Client: The site on this polyketide cyclase from Pseudomonadota mixes greasy side chains with acidic and basic ones. How can a nanobody cover the first without stranding the charges?

Target sequence: MSVVIGASFDKVYGFLADPANLPLWASGLSRSHLESAGPGDDNTSHWWLEAPVGRVLVRYSRSNPFGVVDHWVVLPDGNEVYVPMRVCSLSGQGCSVVLSLIRQPWMSEEDYERDARWVREDLQRLQQLMAQGT

Starting nanobody: QVQLVESGGGLVQPGGSLRLSCVDSRSINVGHRENWYRQAPGKERELVAALGPYAAKVYADSVKGRFTISRDNAKNTVYLQMRDLKPEDTAVYYCNLREDRDDDDDPWGQGTQVTVSS

Structure prediction before any mutation:
């Protein structure tokens, strides 16, 4: 899934690379400030996030030159869900934000379609937050 | 304004079953999480079940293995299937989407009463 954003790579990546901004566009994950979940590791920072299903752990990719904003959501049952996400510079002005929604083995088709609609709305919210004249 | 309507409550004997329904009359629940809460007389409202991203399901310890949350997207309905009901499950049950809004001005519905007694 992807969205084109009429804003610079630096603006969009700078916004997305800060895990504290996640609640501003990913409306279904948290309505409160993220809280540090310890030191993390070399490749990821670790955060507690308040979600409707309770407190979840989010591992977030550290700053990098490739536009990668991958994160991993550790659900309360211990299952880990990988969310690959990247900001891609476009020729001229603007960028494309790509998010892959990976269907998990326990998800029905109906569950996946619900999440896909949700992700689409979140990406549109991100586009509106970043772009001029929306 | 949110228009969630709970139904399916009633009087049931211990060990019985009920299925609660929550209908979103606005059909704007995309991007929201569906939660079931309950409130017994003189107690604070507590989370009973939540349905989140990646089909994650969370239950209060007191109802694990007995209650199941589910959703029918075609009917825009969230269900709470309750089995092996106990007197301590007696409460008014509410569904709510408040996690999408940081504002307390969204009203709770009237809920649906569940009474478990012999």
């Amino acid at each position: 899934m992807s969205v084109v954003i009429g804003a610079s790579f630096d603006k969009v990546y700078g916004f997305l690379a800060d895990p504290a901004n996640l609640p501003l566009w990913a409306s279904g994950l948290s309505r409160s400030h993220l809280e540090s979940a310890g030191p993390g590791d070399d490749n990821t920072s670790h955060w507690w996030l308040e979600a409707p299903v309770g407190r979840v752990l989010v591992r977030y990719s550290r700053s990098n030159p490739f536009g990668v904003v991958d994160h991993w959501v550790v659900l309360p049952d211990g299952n880990e869900v990988y969310v690959p996400m990247r900001v891609c510079s476009l020729s001229g002005q603007g960028c494309s934000v790509v998010l892959s929604l990976i269907r998990q083995p326990w998800m029905s088709e109906e569950d996946y379609e619900r999440d896909a609609r949700w992700v689409r709305e979140d990406l549109q919210r991100l586009q509106q937050l970043m772009a001029q004249g929306t | 304004q949110v228009q969630l309507v709970e139904s399916g409550g009633g009087l049931v004997q211990p060990g019985g079953s009920l299925r609660l329904s929550c209908v979103d009359s606005r059909s704007i629940n995309v991007g929201h999480r569906e939660n079931w809460y309950r409130q017994a007389p003189g107690k604070e409202r507590e989370l009973v079940a939540a349905l989140g991203p990646y089909a994650a399901k969370v239950y209060a310890d007191s109802v694990k293995g007995r209650f199941t949350i589910s959703r029918d997207n075609a009917k825009n309905t969230v269900y709470l299937q309750m089995r092996d009901l106990k007197p301590e499950d007696t409460a008014v049950y509410y569904c709510n989407l408040r996690e999408d809004r940081d504002d307390d001005d969204d009203p709770w519905g009237q809920g649906t009463q569940v009474t478990v007694s012999s």

Consultant: It has to match shape and polarity together. All structures and outcomes here are model predictions, which experiments might contradict. Numbering runs sequentially along each chain, without an antibody scheme.

Initially, the binder's CDR2 loop sets Tyr54 against target Val73, Leu75 and Val81, while Glu34 in CDR1 forms a salt bridge with target Arg114.

Client: How does the first step, p.Leu51Pro + p.Asp100Glu, fare against the starting design?

Consultant: About equally, by prediction. Both original residues only graze the target. Pro51 meets target Trp118, and the longer Glu100 in CDR3 hydrogen-bonds to target Ser30 and Arg31. But the pose shifts and binder Glu34 loses its salt bridge, so gains may cancel losses. The start remains the working design.

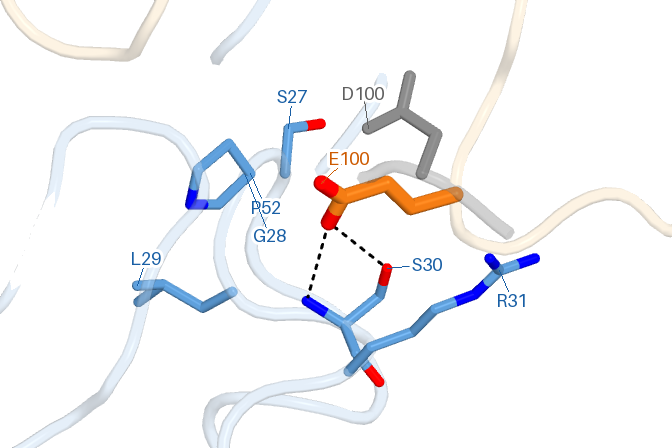
The p.Asp100Glu site near target Ser30, Arg31 and Pro52, with the old side chain gray, the new one orange and target residues blue. These views use one predicted model apiece and draw its polar contacts as dashes; the text goes by what most predictions agree on, which may be fewer bonds.

Client: Does p.Arg33Gly + p.Ala55Tyr gain or lose affinity?

Consultant: It is expected to lose affinity. Binder Arg33 rests on target Pro52, and Ala55 on target Asp111. The variant has no reliable pose, so neither replacement can be singled out.

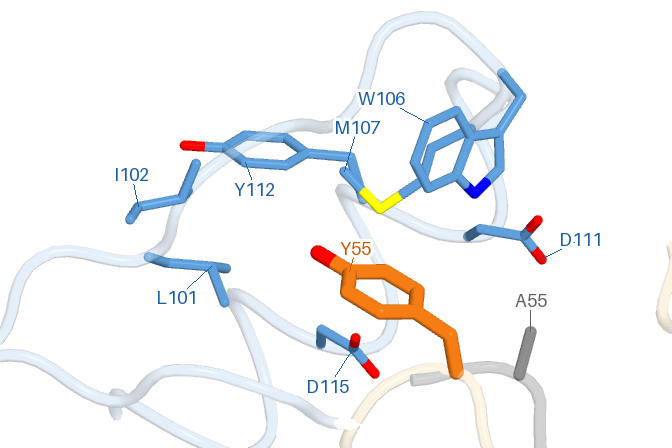
The p.Ala55Tyr site near target Trp106, Met107 and Asp111.

Client: Does p.Val58Gln + p.Arg98Trp bind more tightly or more loosely?

Consultant: More tightly, the model predicts, and it becomes the working design. Gln58 keeps valine's contact with target Val53. In CDR3, Arg98 has no steady partner, whereas Trp98 lies against target Ala51 and Pro52. A flat ring plausibly suits that nonpolar loop, though this step cannot separate the replacements.

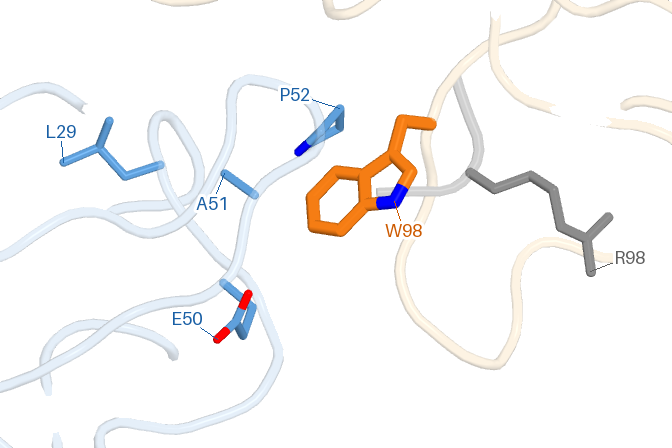
The p.Arg98Trp site beside target Ala51 and Pro52.

Client: How does p.Ala55Tyr fare alone?

Consultant: Worse, by prediction. Alanine fits against target Asp111, while tyrosine leaves the pose uncertain. Space there may be limited.

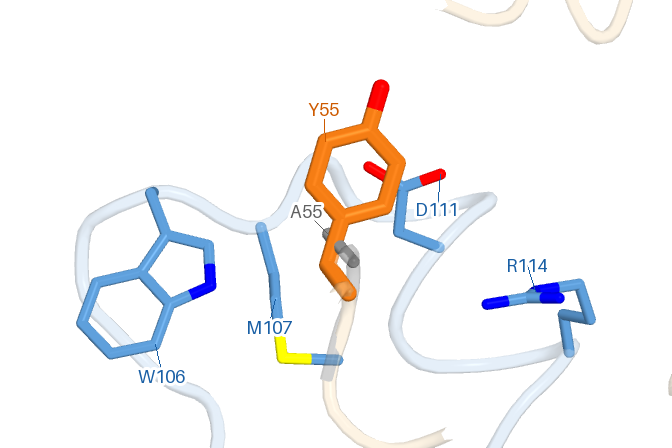
The p.Ala55Tyr site with target Trp106, Met107, Asp111 and Arg114.

Client: What happens to affinity with p.Gly52Leu + p.Pro53Gly?

Consultant: Computed affinity falls. Leu52 keeps the backbone hydrogen bond to target Arg114 and adds contact with target Val53 and Leu75. However, Gly53 gives up proline's packing on target Trp118, and binder Tyr54 leaves target Val73. Losing the rigid proline may also loosen CDR2.

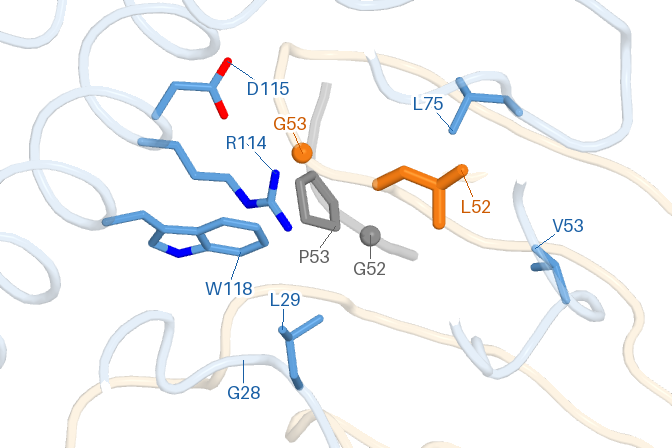
The p.Gly52Leu + p.Pro53Gly sites near target Val53, Leu75, Arg114 and Trp118.

Client: Is p.Tyr54Trp + p.Gln58Ile tighter or looser?

Consultant: Tighter in the model, so both carry forward. Trp54 keeps tyrosine's contacts, including backbone hydrogen bonds to target Trp106 and Asp115, and also reaches target Val83 and Met107. Position 58 moves from target Val53 to Pro76 as the pose shifts. Both replacements plausibly cover nonpolar surface better, but their shares are unknown.

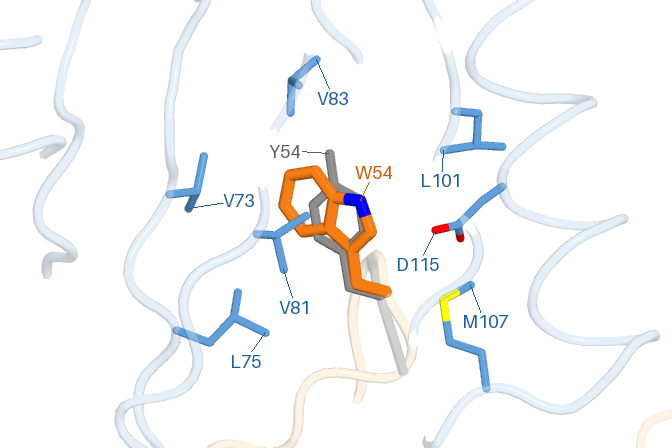
The p.Tyr54Trp site among target Val73, Leu75, Val81, Val83 and Met107.

Client: How does p.Trp54Phe compare?

Consultant: It is predicted to fare worse. Phenylalanine keeps the backbone bonds and finds target Leu101, but loses target Leu75 and Met107. The smaller ring probably fills this hydrophobic patch less completely.

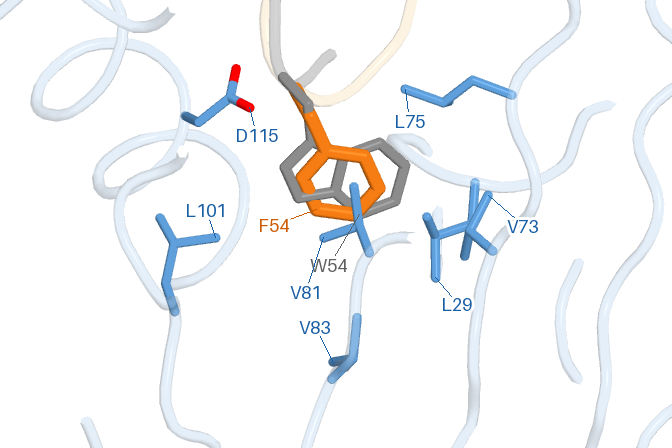
The p.Trp54Phe site among target Val73, Val81, Val83 and Leu101.

Client: And affinity with p.Trp54Phe + p.Trp98Glu?

Consultant: A large loss is predicted. Phe54 covers less than tryptophan does, and Glu98 merely brushes target Arg31, where Trp98 lies against target Arg31, Pro52 and Val53. Since p.Trp54Phe alone costs less, the ring at 98 appears to matter too.

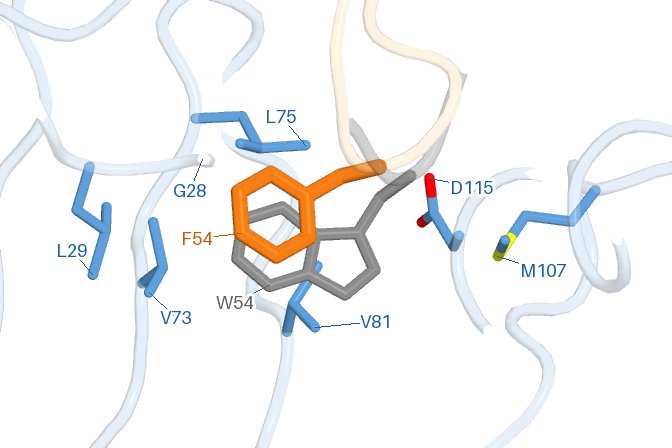
The p.Trp54Phe site near target Leu75, Val81 and Met107.

Client: Does p.Arg101Glu tighten or loosen binding?

Consultant: It loosens predicted binding. Binder Arg101 in CDR3 lies against target Arg125 despite their like charges; glutamate instead forms a salt bridge with target Arg31. The pose shifts, though, and binder Trp54 loses target Met107. An attractive charge pair apparently cannot repay the disturbance elsewhere.

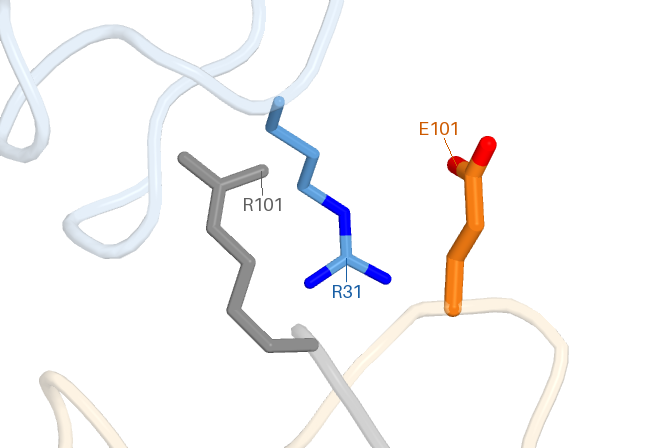
The p.Arg101Glu site near target Arg31, with the old binder laid onto the new pose.

Client: How does p.Arg33Ala + p.Gly52Ala fare?

Consultant: Worse, as modelled. Ala33 loses arginine's contact with target Val53, while position 52 only grazes target Arg114 either way. Lost packing could contribute, but so could a methyl group restricting CDR2.

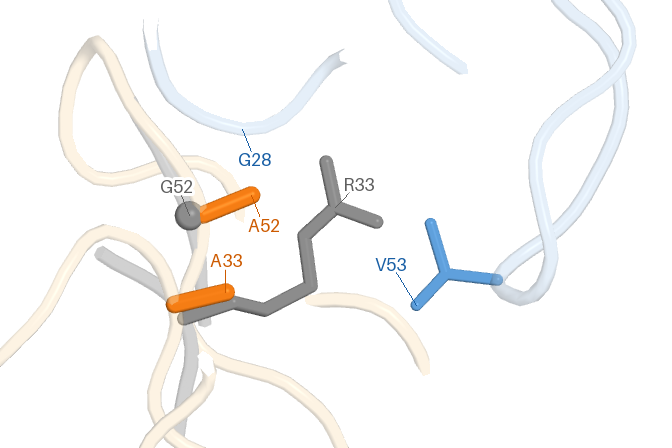
The p.Arg33Ala + p.Gly52Ala sites with target Gly28 and Val53.

Client: Does p.Arg33Lys gain or lose affinity?

Consultant: It is expected to lose some. Lysine keeps the charge but only skims target Gly28, Val53 and Arg114, where arginine rests on Val53. Positive charge alone seems insufficient here.

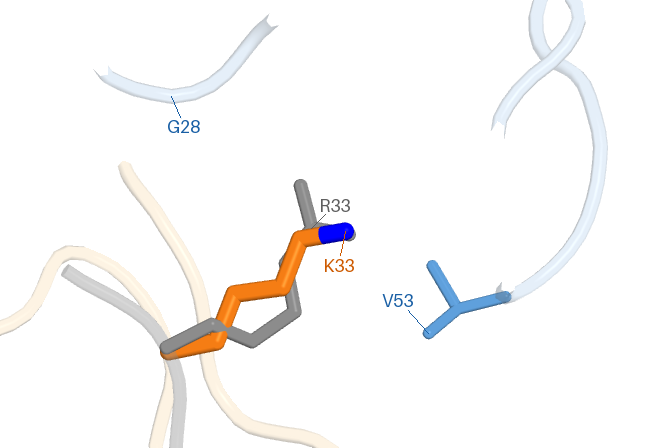
The p.Arg33Lys site near target Gly28 and Val53.

Client: Is p.Glu34Gly + p.Asp100Trp tighter or looser?

Consultant: Neither; predicted binding is about the same, and the working design stands. Glu34's salt bridge to target Arg114 and Asp100's hydrogen bond to target Gly28 disappear, and neither new residue finds a steady partner. In the shifted pose, binder His32 gains target Arg114, Arg117 and Glu121, perhaps compensating.

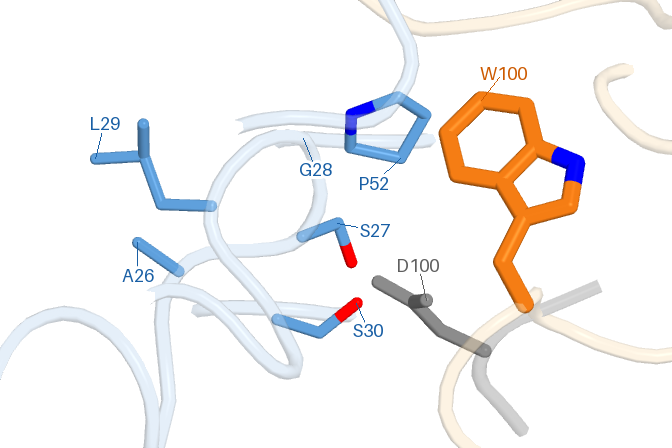
The p.Asp100Trp site near target Ser27, Gly28 and Ser30.

Client: How does p.Arg33Gln fare?

Consultant: Better, by prediction, and it joins the working design. Glutamine has only faint contact with target Val53 and Arg114, so its own packing does not explain this. Elsewhere, binder Asn29 gains target Arg114, Ile58 gains target Val53, and framework Arg71 pairs with target Asp111. A neutral polar side chain may let these neighbours settle.

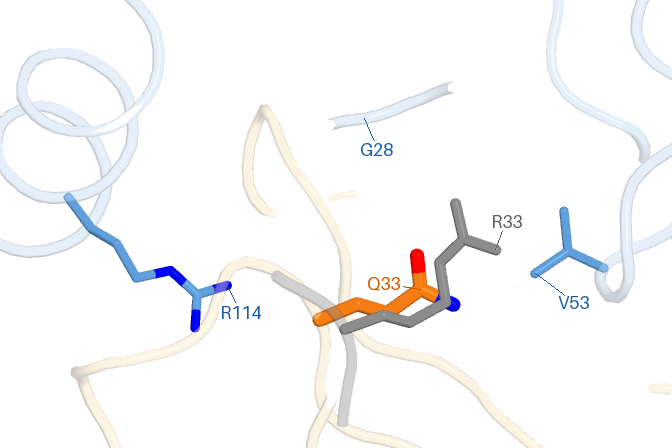
The p.Arg33Gln site near target Gly28, Val53 and Arg114.

Client: What does p.Ala55Tyr do to affinity in this background?

Consultant: Predicted affinity drops sharply. Tyrosine adds target Trp106 and Met107 to alanine's contact with Asp111, but binder Trp54 loses its backbone hydrogen bond to target Trp106. The bulk probably pushes the loop out of place.

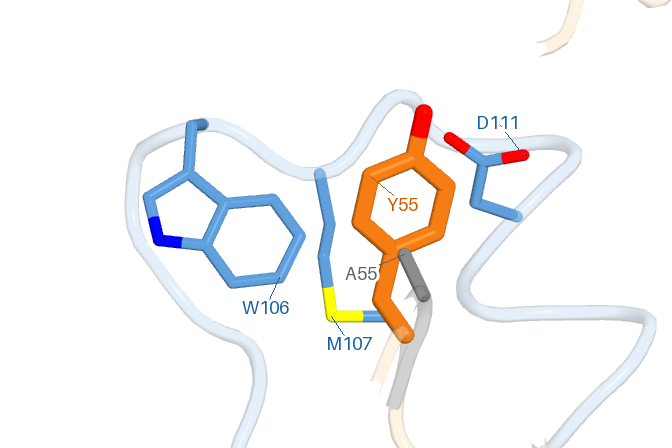
The p.Ala55Tyr site against target Trp106, Met107 and Asp111.

Client: Does p.Asp100His bind more tightly or more loosely?

Consultant: About as well, the model suggests, so Asp100 stays. Both residues make a backbone hydrogen bond to target Arg31, which may explain why the side chain matters little.

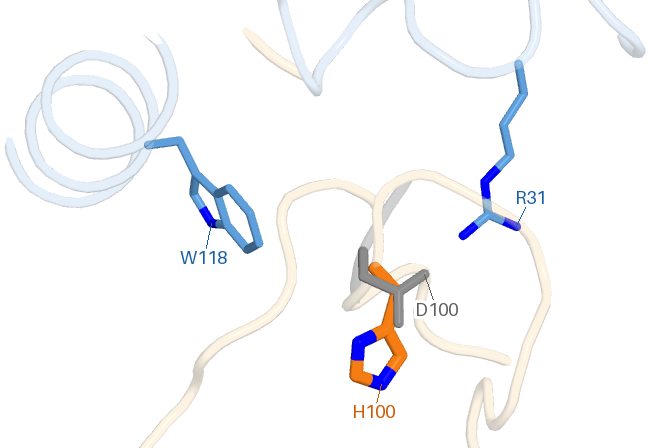
The p.Asp100His site with target Arg31 and Trp118.

Client: How does p.Trp98Glu + p.Asp100Pro fare?

Consultant: Worse, by prediction. Glu98 trades tryptophan's packing on target Arg31 and Pro52 for a salt bridge with Arg31. Pro100 meets target Ser27 and Trp118 but loses the backbone bond to Arg31. Either could hurt, although the result fits the earlier loss with Glu98.

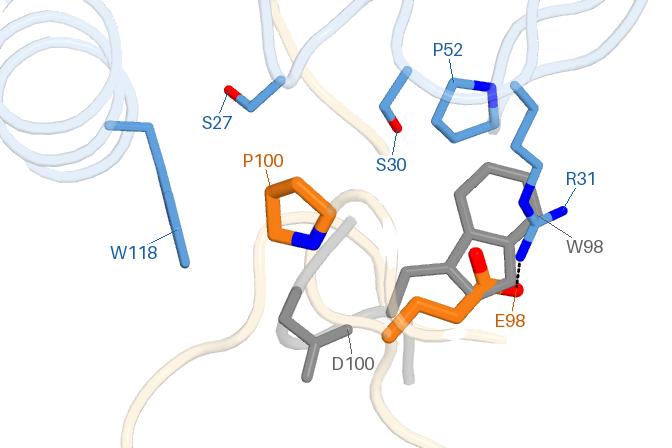
The p.Trp98Glu + p.Asp100Pro sites near target Ser27, Arg31, Pro52 and Trp118.

Client: Which design is best overall?

Consultant: The one carrying p.Arg33Gln + p.Tyr54Trp + p.Val58Ile + p.Arg98Trp. It is predicted to bind far better than the start, with moderate confidence in its interface.

Final sequence: QVQLVESGGGLVQPGGSLRLSCVDSRSINVGHQENWYRQAPGKERELVAALGPWAAKIYADSVKGRFTISRDNAKNTVYLQMRDLKPEDTAVYYCNLWEDRDDDDDPWGQGTQVTVSS

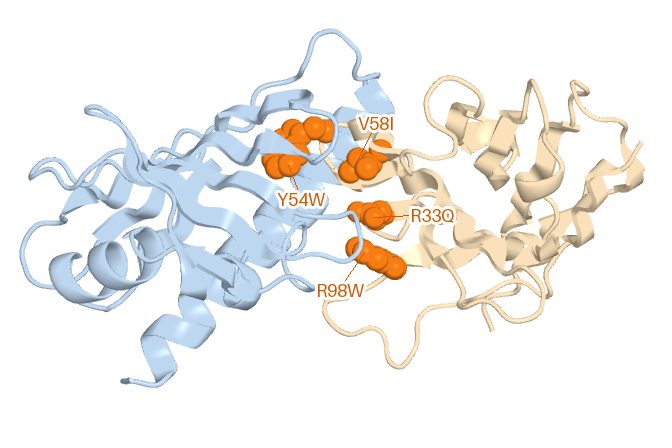
The whole final complex, with the target pale blue, the binder pale orange and side chains that differ from the start as orange spheres.

Client: So what does this target want?

Consultant: The predictions favor large aromatic residues at two binder positions: Trp54 against target Val73, Val81 and Met107, with backbone bonds to target Trp106 and Asp115, and Trp98 against target Arg31 and Pro52. They favor a small Ala55 and neutral Gln33. Ile58 covers target Val53, though its own contribution is untested.

Around these, the modelled interface uses binder Arg71 against target Asp111, Glu34 against target Arg114, and Arg101, which in the final complex pairs with target Asp122. Position 100 tolerates several side chains.

The predictions disfavor tyrosine at 55, phenylalanine at 54, lysine at 33, glutamate at 98 or 101, and the combined leucine and glycine at 52 and 53. An added contact or salt bridge can cost more than it gains when it unseats the surrounding loops.